# Editing a nanobody against a phage Gp37/Gp68 family protein

The target is a phage Gp37/Gp68 family protein from Alphaproteobacteria.

Target sequence: MAENSSIQWTDHTFNPWIGCTKISPACDNCYAELYDNRFSKQSRWGSKAARTRTKNWGYPKKWNAIAQHLGVRNKVFCASLADVFDNHPSIDRSWREDLWSLIRQTEHLDWLLLTKRPQNITKFLPHDWSEGYKNVWLGTTVENQTEYDRRVPVLSDIPAEKRFLSMEPLIGPVTLSKPEKINWIIVGGESGSSFRPINPQWVRHIRNQCKTNNIHFFFKQWSGRNQRALKGLGRELDGLIYDERP

Starting nanobody, numbered sequentially along the chain: QVQLQESGGGLVQAGGSLRLSCAASGNLFIFDLEGWYRQAPGKERELVASILLDGTTYYADSVKGRFTISRDNAKNTVYLQMNSLKPEDTAVYYCAAVRAVSADKDFVDESVYEYWGQGTQVTVSS

Predicted complex (target, then binder):
């Protein structure tokens, strides 16, 4: 999941629906409990919570028309508040079918589909997927070595135009075993009042492995309490800004 | 660059109404979360109301039933309708927005917001 600050590696964000599994069950100051009556009577976060289709589905066609007019390709992150490959039963089959149709109609947009559930991808792909849609990149979240080892082999076995890893937040060192199918890695530190500090050596280790393996490397941010602190830290790694993109 | 501009503040008698508007510059941005905060003199800034991308709303207890947040996607504008105003509602009101927020974050926490308006003064006389 991309950490929220300014999203510098993508041009747009699109949520086809809202809701995914959330881990904040029981603490004295658990914000889920504080938010329950005010945010919604029914939580849409968690394995049981219903997902809700969004209403802004007309925007990607507008984005596509602009990209086409300018002769460029723009990137759409999908999704920040949802997971396209979520298997929750409240996700109507037509929602995903409509998403695939929207993707096919928006040929000047590269759709960056990020999931924490790469094991679900194959069963939800459209029947005409074949070797992958030319404008769809498949990605998974990798916060540490355990998730790398669990998720990356699964992602690598699925045909796709491009594959990417979101190491946001990066909370441990990661050695890239068998990274031949990975095209892009985005690294970022955690933000928020309880952030876990990112170690610069973890970032250097990933940068160096990306160089060795011809993987594009994007370093988004250090870790910090809030957006002001993050802006004050800048985003240099060893004196350089790493904004590589495939 | 996204810029947020508040309008609609002013002086009003207790029991009256005001409607605040927050317009976002920069075409075709979708915000995951938008909200209104307020800061009274000598007080900390507090969340008044917020609206999530799917239209789900949140209200602070002190304004629930009196204030309504809404969004006009065609105008890229968020509104705060404030009815039955009390002198305790006197504050500078700020709009805030974020383009993408992780579901793991506390949406009440102001640290999740990327963009802030300059603020508009609301004064409720008794």
């Amino acid at each position: 999941m991309a950490e929220n600050s300014s999203i510098q590696w993508t041009d747009h964000t699109f949520n086809p629906w809202i809701g995914c599994t959330k881990i904040s069950p029981a603490c004295d100051n658990c914000y889920a409990e504080l938010y329950d009556n005010r945010f919604s009577k029914q939580s849409r976060w968690g394995s049981k919570a219903a997902r809700t289709r969004t209403k802004n589905w007309g925007y990607p066609k507008k984005w596509n028309a602009i990209a086409q007019h300018l002769g460029v390709r723009n990137k759409v992150f999908c999704a920040s508040l949802a997971d396209v490959f979520d298997n929750h039963p409240s996700i109507d089959r037509s929602w995903r079918e409509d998403l695939w149709s929207l993707i096919r109609q928006t040929e000047h947009l590269d759709w960056l589909l990020l999931t924490k559930r790469p094991q679900n991808i194959t069963k939800f792909l459209p029947h005409d997927w074949s070797e992958g849609y030319k404008n769809v990149w498949l990605g998974t979240t990798v916060e540490n070595q355990t998730e790398y080892d669990r998720r990356v082999p699964v992602l690598s076995d699925i045909p796709a135009e491009k594959r990417f890893l979101s190491m946001e937040p990066l909370i441990g060192p990661v050695t890239l075993s068998k990274p031949e199918k990975i095209n892009w890695i985005i690294v970022g530190g955690e933000s928020g009042s309880s952030f876990r500090p990112i170690n610069p050596q973890w970032v250097r280790h990933i940068r160096n492995q990306c160089k060795t393996n011809n993987i594009h490397f994007f370093f988004k941010q250090w870790s910090g309490r809030n957006q002001r602190a993050l802006k004050g830290l800048g985003r240099e790694l060893d004196g350089l800004i790493y904004d590589e993109r495939p | 660059q996204v810029q947020l501009q508040e309008s609609g503040g002013g002086l009003v008698q207790a029991g009256g109404s005001l409607r605040l508007s927050c317009a976002a510059s920069g075409n075709l941005f979708i915000f995951d979360l938008e909200g209104w905060y307020r800061q009274a003199p000598g007080k900390e800034r507090e969340l008044v109301a917020s609206i999530l991308l799917d239209g789900t709303t949140y209200y602070a207890d002190s304004v629930k039933g009196r204030f309504t947040i809404s969004r006009d996607n065609a105008k890229n504008t968020v509104y705060l309708q404030m009815n039955s105003l009390k002198p305790e509602d006197t504050a500078v009101y700020y709009c805030a927005a974020v383009r993408a927020v992780s579901a793991d974050k506390d949406f009440v926490d102001e640290s999740v917001y990327e963009y802030w308006g300059q603020g508009t003064q609301v004064t409720v006389s008794s």

All structures and outcomes here come from computational prediction, not from measurement.

## I30V, Y59W, R99I and K105N

What happens when four binder positions change at once? I30 in CDR1 rests against the target's N56, Y59 and W63. The binder's own Y59, in CDR2, grazes target R38. In CDR3, R99 brushes target D11 and T13, and K105 hydrogen-bonds to the backbone of target S191.

The variant is a poorer predicted binder, so the starting design remains the current lead. V30 keeps the same partners, W59 and I99 make only glancing contacts, and N105 loses the hydrogen bond. The binder also shifts on the target, and no single edit can be blamed.

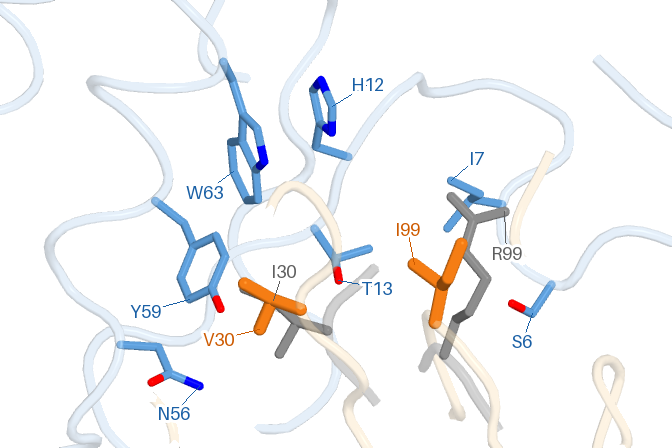
I30V and R99I near target S6, T13, N56, Y59 and W63, with old side chains in gray, new ones in orange and target residues in blue. Dashes in these pictures mark polar contacts in a single prediction; only those that persist from model to model count as bonds in the text.

## G55V

Binder G55 in CDR2 has no side chain and no lasting contact with the target. What does a valine do here?

G55V is predicted to boost binding and joins the current lead. V55 nestles against target I18, T52 and T54, and the binder resettles. Its F29, I30 and L52 gain contacts with target H12, F14 and L81 respectively, while D54 loses a salt bridge to target R44 and K105 its bond to the S191 backbone. Valine probably covers a nonpolar patch, formed by the isoleucine and the threonine methyl groups, that glycine leaves open.

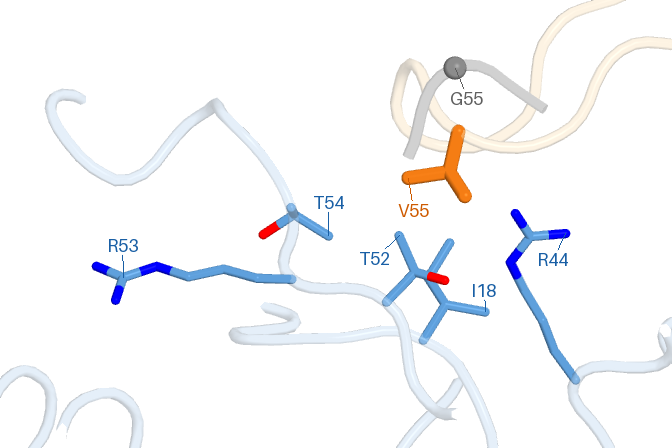
G55V with target I18, R44, T52, R53 and T54.

## D32G

In the current lead, D32 of CDR1 only skims target T13, N15, S80 and L81. How does the design respond to removing this side chain?

The predicted effect is negative, and D32 stays. G32 has no consistent partner, the binder moves, and contacts disappear elsewhere, including that of R99 with target I7. The aspartate may help position the loops more than its light contacts suggest.

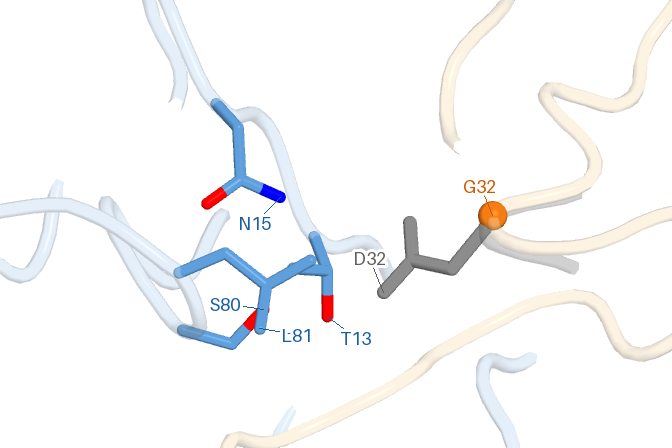
D32G with target T13, N15, S80 and L81.

## R99E

Binder R99 now lies against target I7 and hydrogen-bonds to the backbone of target D11. What follows from reversing its charge?

R99E underperforms in silico and is dropped. E99 finds no stable contact, and binder E114 loses its hold on target S6. Arginine can donate a hydrogen bond to a backbone carbonyl, whereas glutamate is shorter, cannot normally donate, and may be repelled by the acidic D11.

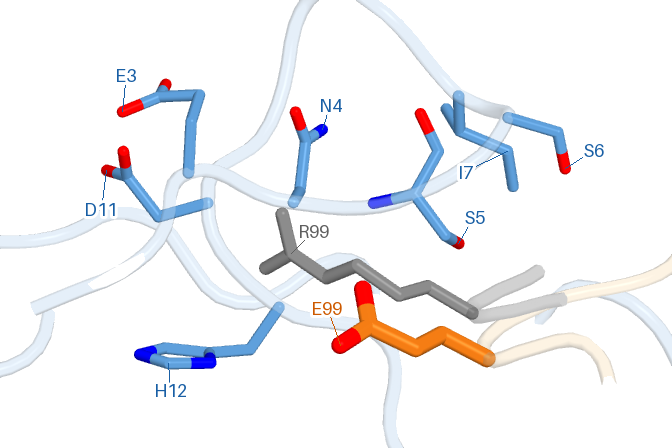
R99E with target S5, S6, I7, D11 and H12.

## T56S

T56 in CDR2 hydrogen-bonds to target R44. Serine keeps the hydroxyl but lacks the methyl group, so how do the two compare?

The edit is predicted to be harmless but brings no gain, and the current lead keeps T56. S56 only brushes target Y31 and R44. The hydrogen bond apparently adds little, as is common when water can supply the same interaction.

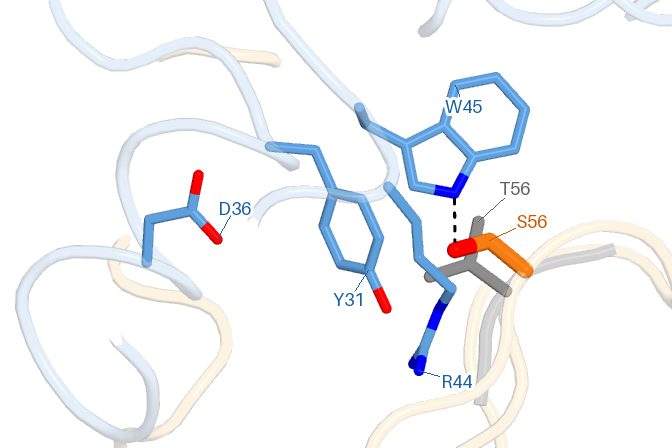
T56S with target Y31, D36, R44 and W45.

## V101H

In CDR3, V101 hydrogen-bonds through its backbone to target S80. What does a larger, polar ring change?

Predicted binding stays about the same, and V101 is retained. H101 makes the same backbone bond, although binder K105 loses a hydrogen bond to target S191. Because the main chain supplies the contact at 101, the side chain probably has some freedom.

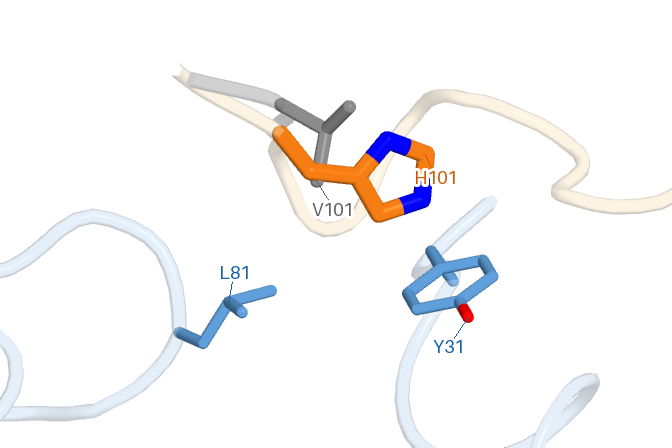
V101H with target Y31 and L81.

## F107R

The ring of F107, in CDR3, sits against target Y31 and Y35. How does a flexible, charged arginine fare in its place?

The predicted effect is neutral, so the current lead is unchanged. The binder shifts, and R107 lies against target N226 while its backbone bonds to target S191. Binder V112 gains contact with target Q227, and V101 loses its bond to target S80. One set of contacts seems to be traded for another of similar worth.

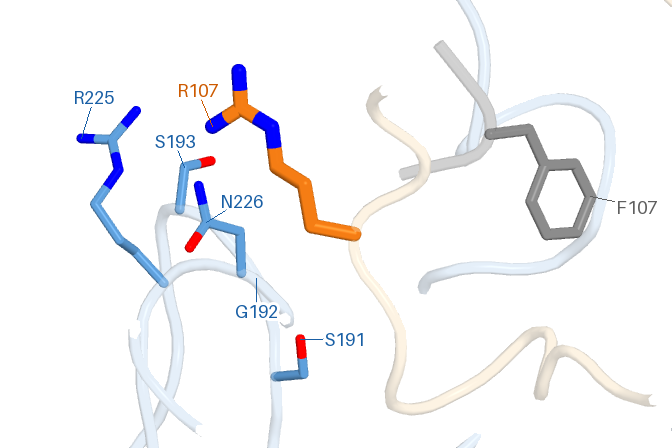
F107R with target S191, G192 and N226, the old binder being superimposed on the new pose.

## K105Q

K105 in CDR3 hydrogen-bonds to target S191 and Q227. What comes of replacing it with an uncharged glutamine?

This variant is a better predicted binder and becomes the current lead. Q105 makes only faint contact with those same residues, so the contacts do not explain the gain. One possibility is that a positive charge is unwelcome near the target's R228 and K231. The earlier K105N also removes the charge, but its three companion edits keep it from testing that idea.

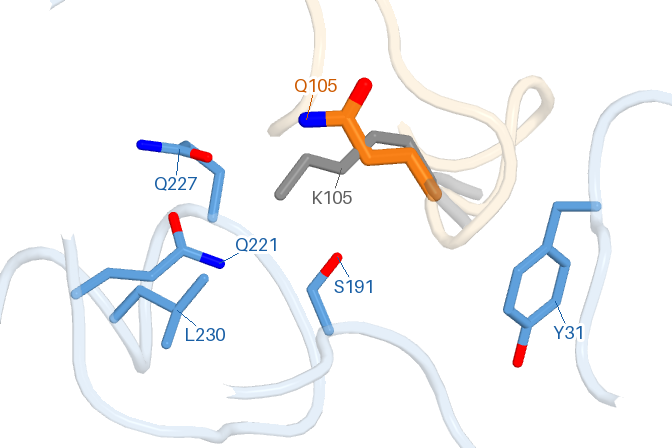
K105Q with target Y31, S191, Q221, Q227 and L230.

## L28Y, F29I, I30L and V108L

In CDR1, L28 touches target I66 and bonds through its backbone to target W63. F29 rests on target H12, and I30 on target F14, N56, Y59 and W63. In CDR3, V108 meets target F39. What does reshaping all four nonpolar side chains do?

The combination outperforms the current lead in silico, and all four edits carry forward. Y28 keeps the old contacts and adds target K62, while L108 spans target Y35 and F39. I29 merely grazes target Y59, and L30 keeps its predecessor's partners except F14. Nearby, binder N27 gains a backbone hydrogen bond to target K62. The larger side chains at 28 and 108 may cover the target's helices more fully, but the credit belongs to the group.

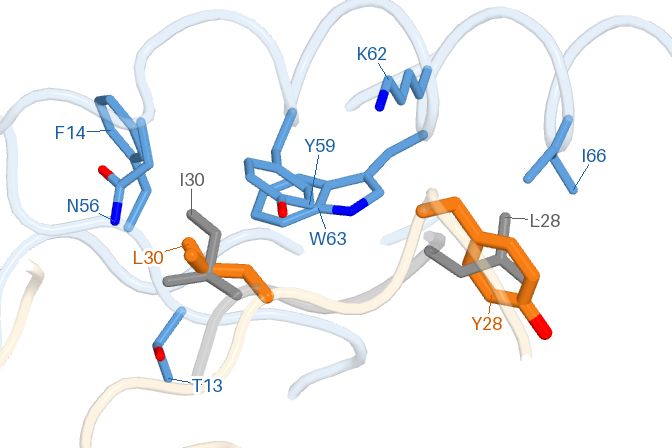
I30L and L28Y with target F14, N56, Y59, K62, W63 and I66.

## Y28R, I29E, S102T and L108I

Binder Y28 lies across target K62 and I66, and L108 across target Y35 and F39. I29 just reaches target Y59, as S102 in CDR3 does target L81. What is the result of two new charges in CDR1 and two modest changes in CDR3?

Together they are predicted to diminish binding, and none is kept. R28 retains the contacts with target W63 and I66 but loses K62, and E29 remains marginal. T102 gains target I7, while binder R99 loses both that contact and a hydrogen bond to target H12. I108 only skims target R38 and F39. Thinner packing at 28 and 108 is a plausible cause, though neither edit is tested alone.

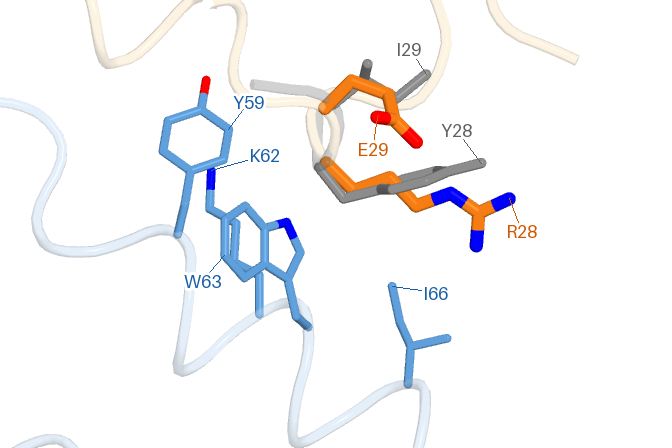
Y28R and I29E with target Y59, K62, W63 and I66.

## Y58R

Y58 in CDR2 leans on the target's aromatic Y35 and F39. What does arginine make of this surface?

In silico the variant is about level with the current lead, which keeps Y58. R58 lies along target Y35, D36 and F39 and hydrogen-bonds to the backbone of Y35 and D36. Meanwhile, binder S111 loses its contacts with target Q227 and R228. The gains and losses may cancel, or this position may simply contribute little.

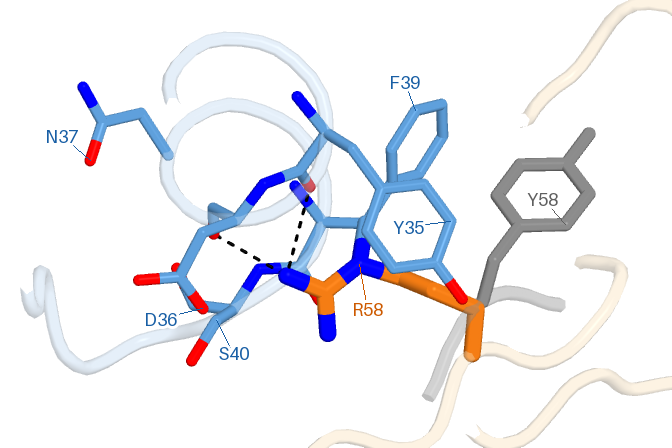
Y58R with target Y35, D36, N37, F39 and S40.

## S50N, L52Y, R99L and V112H

In CDR2, S50 hydrogen-bonds to target Y35, and L52 sits among target I18, Y35 and L81. In CDR3, R99 engages target I7, D11 and H12, and V112 touches target Q227. How does the interface respond when all four are replaced?

The variant is a far poorer predicted binder and is discarded. N50 has no lasting contact, Y52 exchanges target Y35 for Y31, L99 rests only on target N4, and H112 moves to target N226. The binder shifts, and its Y58 leaves target Y35 and F39. Crowding by the larger Y52 and the loss of R99's hydrogen bonds are both plausible causes. The latter agrees with R99E, but the effects cannot be separated here.

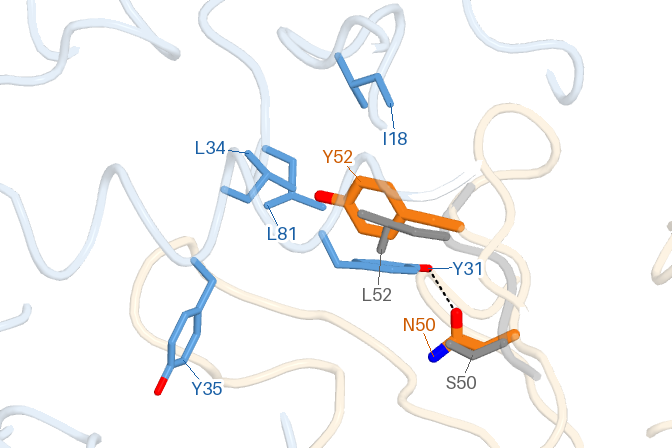
L52Y and S50N with target I18, Y31, L34, Y35 and L81.

## D106N

D106 in CDR3 rests against target Y31. What happens if it keeps its shape but loses its charge?

The predicted effect is negligible, and D106 stays in the current lead. N106 meets Y31 just as the aspartate does, suggesting that this contact depends more on shape than on charge.

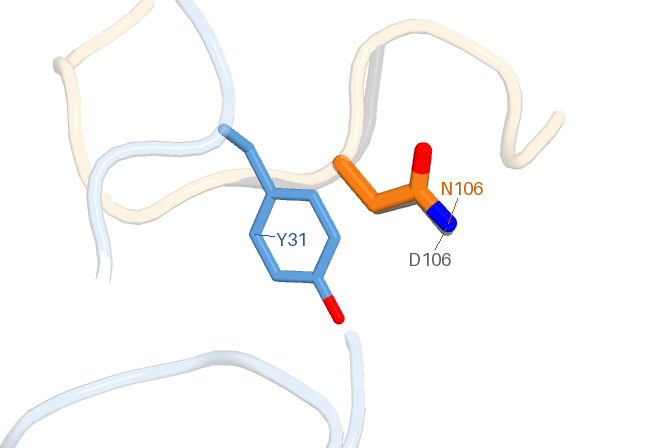
D106N beside target Y31.

## Y58F

Binder Y58 still lies on target Y35 and F39. What does removing only its hydroxyl do?

Y58F is predicted to be neither helpful nor harmful, and it is not adopted. F58 has no consistent target contact. Binder S111 and V112 also lose their contacts around target Q227, while framework R71 gains a hydrogen bond to target Y59. With arginine and phenylalanine both tolerated, the tyrosine's packing seems dispensable.

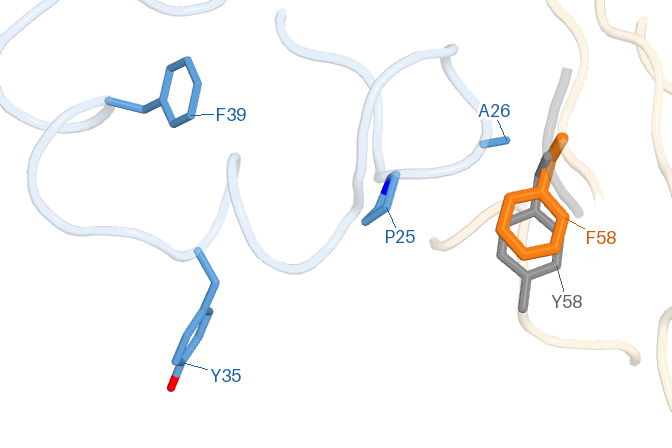
Y58F with target P25, A26, Y35 and F39.

## D32Y

Binder D32 lightly touches target T13, N15 and S80. What does a large aromatic side chain do in this spot?

D32Y is predicted to be strongly harmful, and the current lead stands. Y32 itself is well connected, packing against target T13, N15 and L81 and hydrogen-bonding to N15 and the F14 backbone. However, binder L53 loses target L81, and R99 loses target I7 and D11. The ring probably gains its contacts by displacing more useful ones. Since glycine also disturbs R99, a small polar side chain seems to suit this position best.

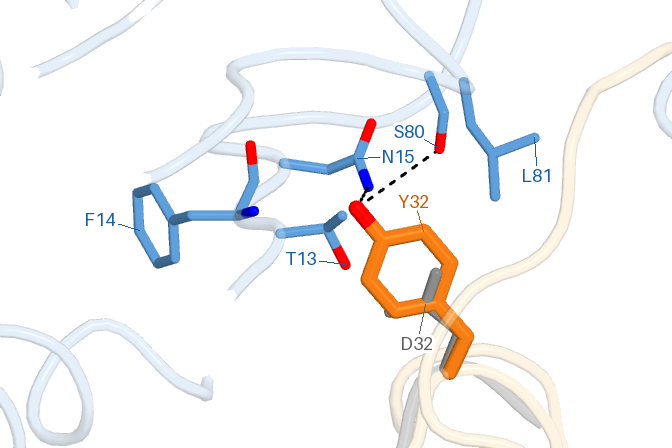
D32Y with target T13, F14, N15, S80 and L81.

## What the predictions favor

The best design carries L28Y, F29I, I30L, G55V, K105Q and V108L. It is a far better predicted binder than the starting nanobody, and its interface is modelled with confidence.

Final nanobody: QVQLQESGGGLVQAGGSLRLSCAASGNYILFDLEGWYRQAPGKERELVASILLDVTTYYADSVKGRFTISRDNAKNTVYLQMNSLKPEDTAVYYCAAVRAVSADQDFLDESVYEYWGQGTQVTVSS

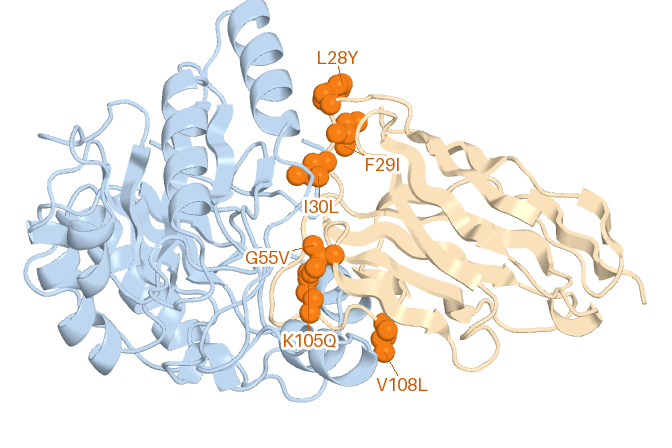
The final complex, with the target in pale blue, the binder in pale orange and side chains that differ from the start as orange spheres.

The predictions favor nonpolar cover on three parts of this target. In CDR2, V55 meets target I18, T52 and T54, while L52 and L53 lie against target I18 and L81. In CDR1, Y28 and L30 cover the helix bearing target Y59, K62, W63 and I66. In CDR3, L108 spans target Y35 and F39. Valine at 55 is supported by a single edit, whereas the choices at 28, 30 and 108 are supported only as part of a group.

Among the binder's polar positions, the predictions favor arginine at 99 to reach target I7, D11 and H12, a compact aspartate at 32, and glutamine over lysine at 105. Positions 56, 58, 101, 106 and 107 tolerate the substitutions tried, without a computed gain.

The edits to avoid are a charge reversal at 99, either glycine or a bulky ring at 32, and the combined replacement of S50, L52, R99 and V112. Extra contacts at one position are not enough, and the predictions favor adding them where the neighbouring residues can keep their hold.